The target was a putative pterin-4-alpha-carbinolamine dehydratase: MDLTRKKCLPCQGGESKLKPSEIEKYLSEINTNWKLKGPPDKIVKEFEFKDFMEAIDFVNKVAGLAEKEGHHPDIYIHNYKKVQIELLTHEIGGLHENDFIMAAKIEKLKTLLEET

The starting binder was an antibody Fv: VH: EVQLQQSGAELVRAGSSVKMSCKASGYTFTSYAINWVKQRPGQGLEWIGYINPGKGKIKYNEKFKGKTTLTVDKSSSTAYMQLRSLTSEDSAVYFCARMVVDYDTAAFLYWGQGTTLTVSS VL: DIQMTQTTSSLSASLGDRVTISCRASQDISDYLNWYQQKPDGTVKLLIYYADELESGVPSRFSGSGSGTDYSLTISNLEQEDIATYFCQQYYTLLFTFGGGTKLEIK

Backbone model:
Amino acid sequence: MDLTRKKCLPCQGGESKLKPSEIEKYLSEINTNWKLKGPPDKIVKEFEFKDFMEAIDFVNKVAGLAEKEGHHPDIYIHNYKKVQIELLTHEIGGLHENDFIMAAKIEKLKTLLEET
Amino acid sequence: EVQLQQSGAELVRAGSSVKMSCKASGYTFTSYAINWVKQRPGQGLEWIGYINPGKGKIKYNEKFKGKTTLTVDKSSSTAYMQLRSLTSEDSAVYFCARMVVDYDTAAFLYWGQGTTLTVSS
Amino acid sequence: DIQMTQTTSSLSASLGDRVTISCRASQDISDYLNWYQQKPDGTVKLLIYYADELESGVPSRFSGSGSGTDYSLTISNLEQEDIATYFCQQYYTLLFTFGGGTKLEIK
Repeated sequence: MDLTRKKCLPCQGGESKLKPSEIEKYLSEINTNWKLKGPPDKIVKEFEFKDFMEAIDFVNKVAGLAEKEGHHPDIYIHNYKKVQIELLTHEIGGLHENDFIMAAKIEKLKTLLEET
Repeated sequence: EVQLQQSGAELVRAGSSVKMSCKASGYTFTSYAINWVKQRPGQGLEWIGYINPGKGKIKYNEKFKGKTTLTVDKSSSTAYMQLRSLTSEDSAVYFCARMVVDYDTAAFLYWGQGTTLTVSS
Repeated sequence: DIQMTQTTSSLSASLGDRVTISCRASQDISDYLNWYQQKPDGTVKLLIYYADELESGVPSRFSGSGSGTDYSLTISNLEQEDIATYFCQQYYTLLFTFGGGTKLEIK
């Protein structure tokens, strides 16, 4: 399943947060070092850049992606070149497919930036 | 506004070398790769390679490895392409182009005007 | 390397026509495909990225479609300014390759 081809959909009122087995499947699909934290359940990854301006550029591109998808991570820039991305769906107090769609797209963006 | 200004047309003898330039303005030079593209008369586009001025990363199309050397001068925001051991096959228009990258694209959004190279015998 | 093929090298059409230009990849490129326009004066412009996303400032009569190995650029309501050569280009890998181009002429 290619999560980067999916769109984040508005989280509807009746939806349940992902169960541990579902989270494990999604984590394996993005196949990277995202860490499950909680409670409430969230996925977290830290990225490191060459300098402050590269970190800011990444954050701005993540912001553009988040606006387009309507799903916004928590973003923490620290130690001038490190960016921590945290994803959860506040409306359900846990993880939703949208969180993993965003993680996959952020990973794709990071890879393109590293390789170019 | 982003601009890529390329050096003027070159007429060069076979067997020699040429170095052409691509001066960038309107953006942070070290943040984006500069790509080079070849177009022979009446033919399609051929990607030569890219150089990222900030990261120092260079990637060549295998066909052009050994023929080309990509360099940059950060202080003048200028990218250079050197072609060596010139033959008539090297007669072409050469473009520089700045890559834009986002989660769904890696594309050549900004192009220089091209530098025409004519290799004479 | 991923080979990009535009089997039609030249195409003539009338003003107002709907024109479709085809591009085939030698493997699945997952919509990582751009379309470029090169005007007769040599200037090159990005039209479409990610197979079907229209670049800012490009007229809405341009559209992209396709998936997998088969992609198309469509120009509806052809105008005189659309005289150009159109290239597809894959970025599924960062070993970028272009199609051979399709030259569009107005009858």

Binder residues are marked HC (heavy chain) or LC (light chain) and numbered sequentially along each chain; unmarked residues are the target's. All structures and binding outcomes were computed with a model rather than measured.

The site was largely helical and included the target's last residue, T116. At the start, HC V101 lay against L112, L113 and T116, while HC Y50, HC N52 and HC K55 hydrogen-bonded to the backbone of this terminal stretch. HC Y103 contacted L65, K105 and L109. Salt bridges joined HC D104 to K68 and LC D31 to R5.

## Mutant 1: HC 52, 57, 102 and LC 30

This mutant combined HC N to E at position 52, K to S at 57 and D to N at 102 with LC S to K at 30. Its predicted affinity was far lower than that of the starting design, which remained the running best.

No reliable bound structure emerged. HC N52 had hydrogen-bonded to the T116 backbone, and glutamate may have been repelled by the terminal carboxylate there, but the four substitutions could not be separated.

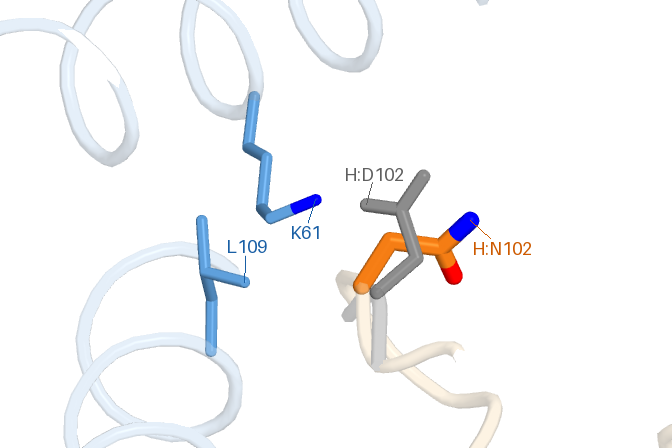
HC D to N at position 102, overlaid on the earlier pose near K61 and L109, with the old side chain gray, the new one orange and target residues blue. Dashes in these pictures mark polar contacts in a single prediction; only those that persist from model to model count as bonds in the text.

## Mutant 2: HC 33

The substitution was HC A to P at position 33, in CDR-H1. The model indicated tighter binding, and the proline was carried forward.

Both residues only grazed T116, and LC L94 lost its packing against that residue, so the contacts did not explain the gain. Proline restricts backbone motion and may have steadied the loop.

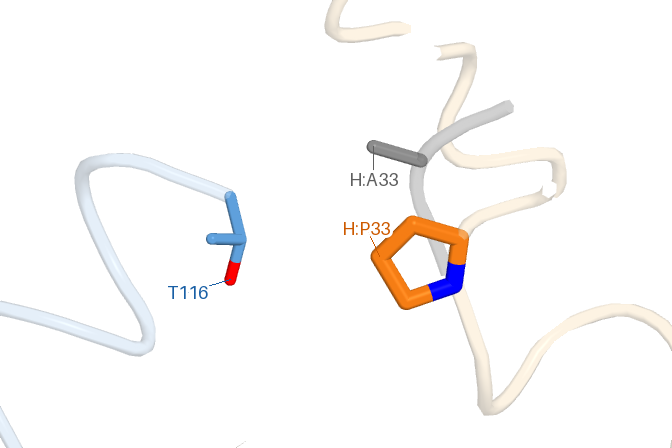
HC A to P at position 33, beside T116.

## Mutant 3: HC 106

Once HC A to V at position 106 was made, the predicted interaction was strengthened, and this mutant became the running best.

Alanine at this CDR-H3 position had made no consistent contact, whereas valine lightly touched L112. Its branched side chain plausibly extended the nonpolar surface facing that leucine.

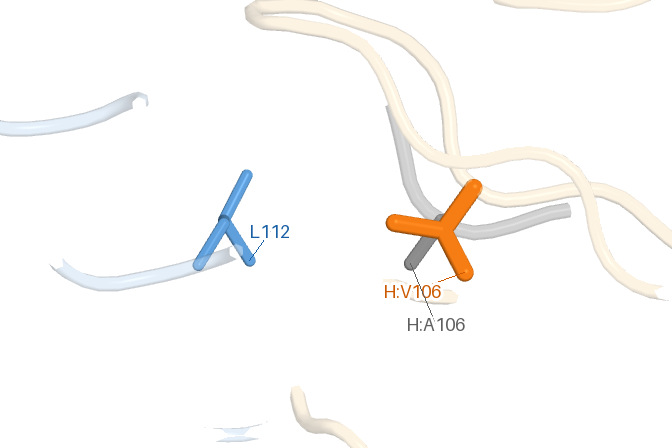
HC A to V at position 106, beside L112.

## Mutant 4: LC 30

Introducing LC S to G at position 30 left predicted binding about steady, and the substitution was not adopted.

The CDR-L1 serine had hydrogen-bonded to R5, while glycine made no lasting contact. That bond apparently contributed little, as is common when water can satisfy the same polar groups.

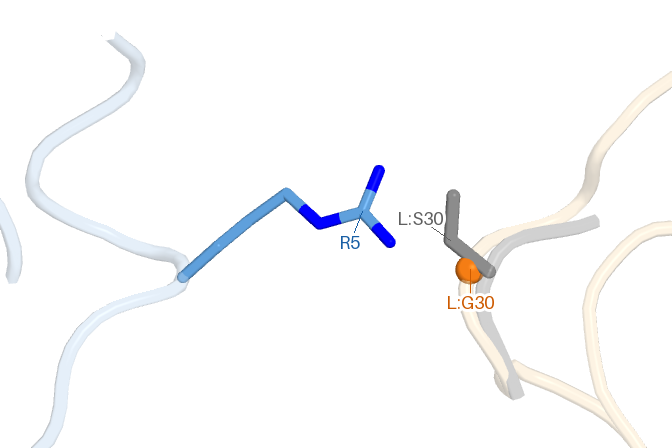
LC S to G at position 30, near R5.

## Mutant 5: HC 31, 106 and LC 31, 92

Following HC S to N at position 31 and V to L at 106, with LC D to E at 31 and Y to D at 92, computed affinity was roughly maintained. The running best was unchanged.

HC L106 brushed T116 as well as L112. LC D31 no longer engaged R5 in the running best, and the longer LC E31 restored that salt bridge. HC 31 and LC 92 had no stable contact before or after. The additions were either worth little or offset within the set.

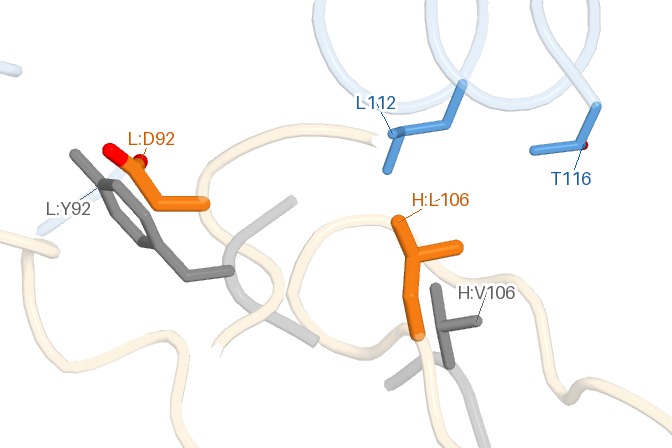
HC V to L at position 106 and LC Y to D at position 92, with L112 and T116.

## Mutant 6: HC 33, 52, 99, 103

The mutant carrying HC P to T at position 33, N to L at 52, M to N at 99 and Y to K at 103 was predicted to be a far worse binder than the running best. It was discarded.

It could not be placed confidently on the target. HC P33, HC N52 and HC M99 had surrounded T116, and HC Y103 had rested against T4, L65, K105 and K108. Leucine lacks the hydrogen-bonding amide of asparagine, and lysine would bring positive charge near K105 and K108. Either could have contributed.

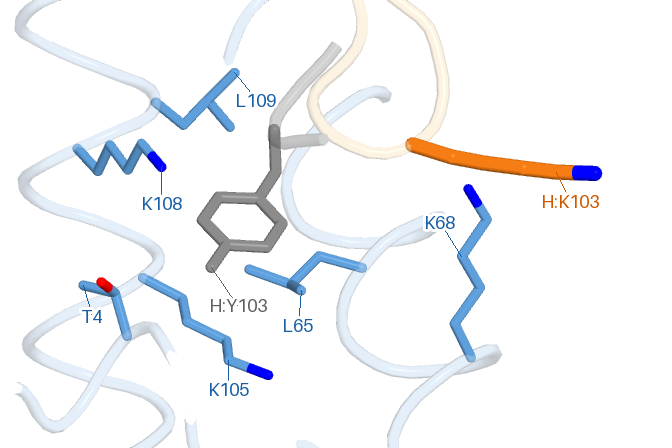
HC Y to K at position 103, overlaid on the earlier pose among T4, L65, K68, K105, K108 and L109.

## Mutant 7: LC 31

With LC D to K at position 31, modelled affinity appeared about the same, and the running best was retained.

Neither side chain held a contact with the target. Tolerance of a charge reversal suggested that this CDR-L1 position mattered little in this pose.

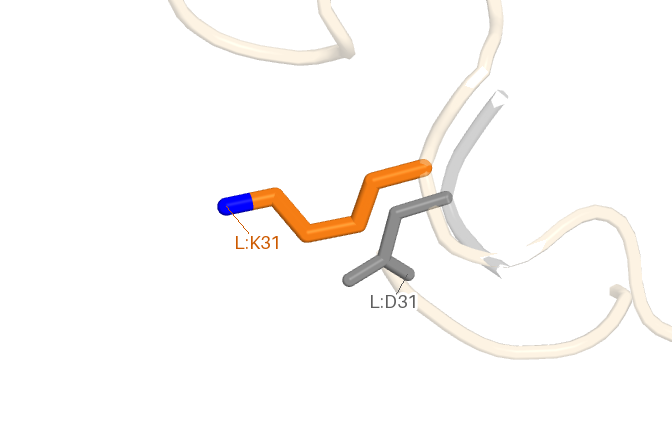
LC D to K at position 31, with no target residue close enough to draw.

## Mutant 8: HC 54, 55, 57, 103

The substitutions were HC G to D at position 54, K to D at 55, K to Y at 57 and Y to F at 103. The model indicated far looser binding, and none was kept.

HC D54 gained a salt bridge to K50 but sat near the like-charged E54. HC 55 lost its contact with E54 and its bond to the L113 backbone, HC 57 left E115 and T116, and HC Y50 and HC N52 stopped packing against T116. HC F103, lacking the hydroxyl, lost a hydrogen bond to the T4 backbone and packed only against L65. These losses together probably outweighed the new ion pair.

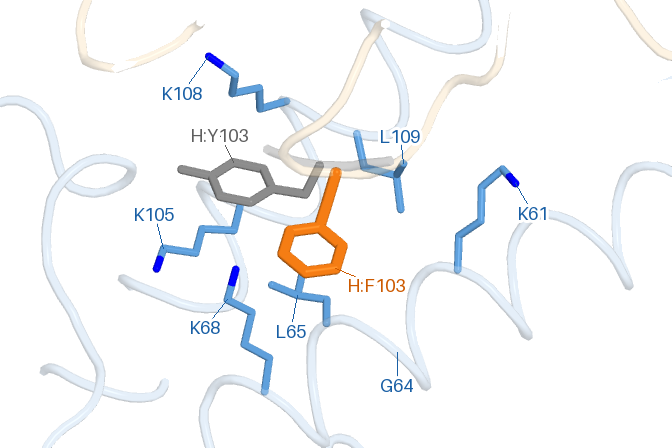
HC Y to F at position 103, among K61, G64, L65, K68, K105, K108 and L109.

## Mutant 9: LC 94

Once LC L to H at position 94 was made, the predicted interaction was severely undermined, so leucine stayed.

This CDR-L3 leucine had lain against E115, and histidine touched both E115 and L112. Lost contact was therefore no explanation, although a rigid, polar ring may have fitted poorly beside L112.

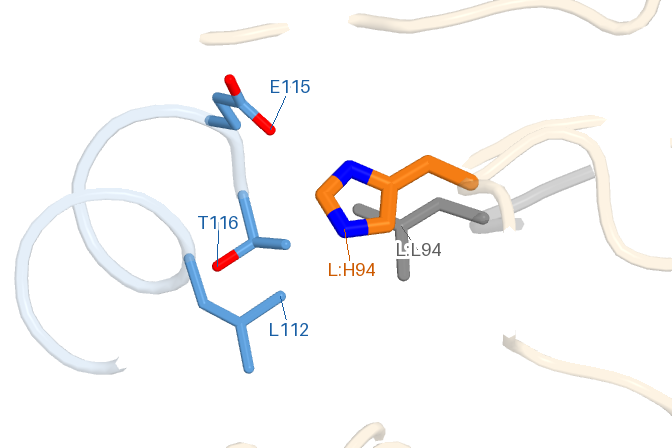
LC L to H at position 94, with L112, E115 and T116.

## Mutant 10: HC 57

Introducing HC K to L at position 57 gave essentially unchanged predicted binding, and the running best stood.

Leucine lay against E115 and T116 just as lysine had. This CDR-H2 position seemed to use the hydrocarbon part of its side chain more than its charge.

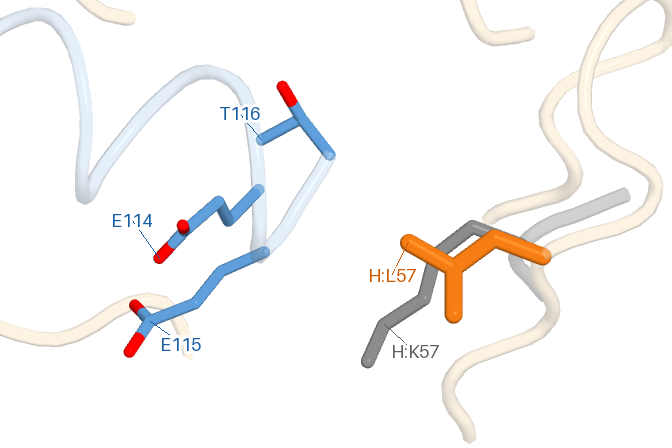
HC K to L at position 57, with E114, E115 and T116.

## Mutant 11: HC 101 and LC 30, 31, 92

Following HC V to I at position 101, with LC S to G at 30, D to K at 31 and Y to D at 92, computed affinity increased. All four entered the running best.

LC D92 formed salt bridges with R5 and K108, where tyrosine had made no stable contact. HC I101 kept the packing against L112 and T116, LC G30 only skimmed R5, and LC K31 stayed clear. Elsewhere, HC Y103 exchanged K105 for G64 and K68, and LC L94 reached L112.

The salt bridges were a plausible source of the gain, since the LC 30 and LC 31 substitutions had each been neutral alone. However, LC D92 had formed neither bridge in mutant 5, where LC E31 engaged R5. Its role probably depended on its neighbours, and no single substitution could be credited.

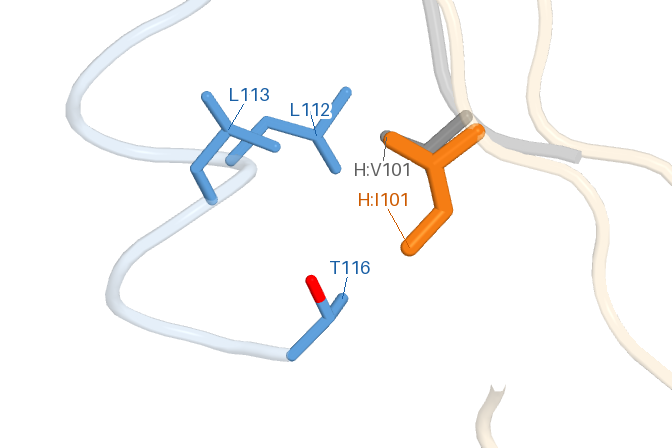
HC V to I at position 101, with L112, L113 and T116.

## Mutant 12: LC 94

The mutant with LC L to F at position 94 was modelled as a far worse binder than the running best and was dropped.

Both side chains met L112, E115 and T116, so the contacts gave no reason. Because nonpolar phenylalanine fared poorly, as histidine had, ring shape or bulk seemed a likelier problem than polarity.

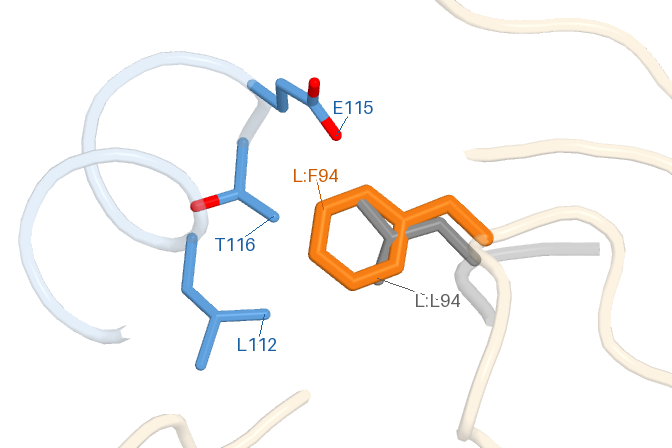
LC L to F at position 94, with L112, E115 and T116.

## Mutant 13: HC 103, 104 and LC 28, 92

This mutant joined HC Y to Q at position 103 and D to W at 104 with LC D to Y at both 28 and 92. Its predicted affinity was far lower, and the running best was kept.

The model found no dependable binding arrangement. The substitutions removed the charges pairing HC D104 with K68 and LC D92 with R5 and K108, along with the ring covering G64, L65 and K68. LC D28 had only grazed R5. Losing acidic partners for this basic surface probably contributed, though no effect was isolated.

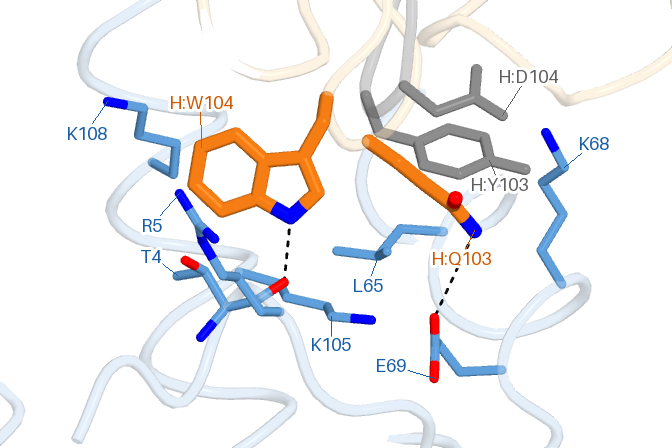
HC Y to Q at position 103 and D to W at position 104, overlaid on the earlier pose near T4, R5, L65, K68, E69, K105 and K108.

## Mutant 14: HC 102

The substitution was HC D to Y at position 102. The model indicated looser binding, and aspartate was retained.

Aspartate had lightly touched K61, L109 and L112, while tyrosine held no contact. HC I101 gained packing against K61 and LC Y32 a bond to the T4 backbone, but HC N52 lost its packing against T116. The aspartate may have helped through loop shape or a loose attraction to K61.

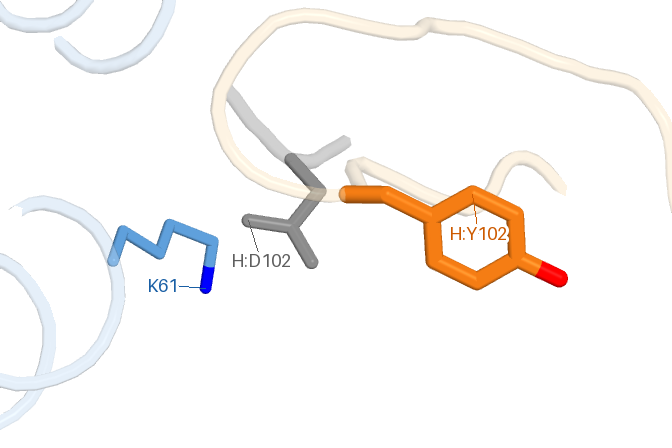
HC D to Y at position 102, near K61.

## Mutant 15: HC 50, 101 and LC 29, 32

Once HC Y to E at position 50 and I to L at 101 were combined with LC I to L at 29 and Y to W at 32, the predicted interaction was greatly weakened. None was adopted.

HC Y50 had bonded to the E115 backbone and rested against T116, whereas HC E50 scarcely reached either. HC L101 added L113, and both LC positions kept their contacts. HC Y103 shifted from G64 and K68 to K105, HC D104 gained packing against K68, and LC L94 lost T116. Replacing a hydrogen-bond donor with an acid near E115 was a likely but unisolated cause.

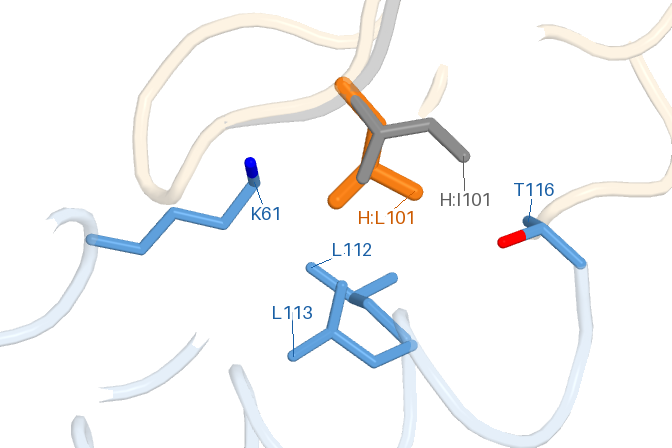
HC I to L at position 101, with K61, L112, L113 and T116.

## The resulting design

The overall best was mutant 11: VH: EVQLQQSGAELVRAGSSVKMSCKASGYTFTSYPINWVKQRPGQGLEWIGYINPGKGKIKYNEKFKGKTTLTVDKSSSTAYMQLRSLTSEDSAVYFCARMVIDYDTVAFLYWGQGTTLTVSS VL: DIQMTQTTSSLSASLGDRVTISCRASQDIGKYLNWYQQKPDGTVKLLIYYADELESGVPSRFSGSGSGTDYSLTISNLEQEDIATYFCQQYDTLLFTFGGGTKLEIK

It differed from the start by HC P33, HC I101, HC V106, LC G30, LC K31 and LC D92. Its predicted binding was far stronger, and its interface was modelled with confidence.

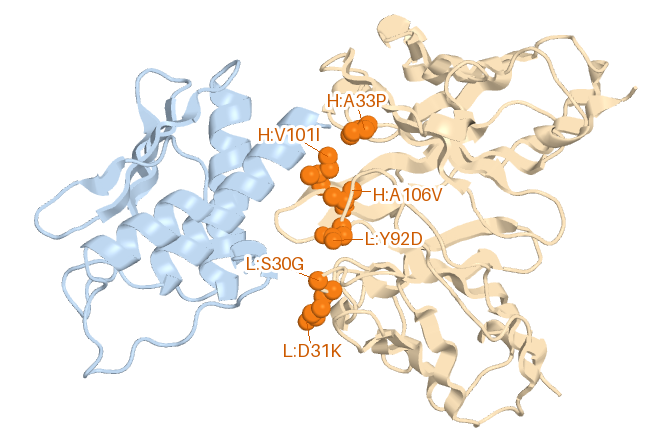
The final complex, with the target pale blue, the binder pale orange and side chains that differ from the start as orange spheres.

The predictions favored a close fit around the target's C-terminal end. HC Y50, HC N52 and HC K55 supplied hydrogen bonds to the backbone of E115, T116 and L113, respectively, while nonpolar HC M99, HC I101, HC V106 and LC L94 covered the L112 and T116 surface. Proline at HC 33 and valine at HC 106 were the only individually isolated gains.

On the neighbouring basic surface, the favored design used acids and aromatic rings: HC D104 and LC E53 paired with K68, LC D92 bridged R5 and K108, HC Y103 covered G64, L65 and K68, and LC Y32 lay along K108. LC 30, LC 31 and HC 57 tolerated the single substitutions tried.

The predictions argued most directly against rings at LC 94 and tyrosine at HC 102. On the weaker evidence of combined substitutions, they also disfavored adding acids to CDR-H2, replacing HC Y103, and removing the aspartates that faced the target's positive charges.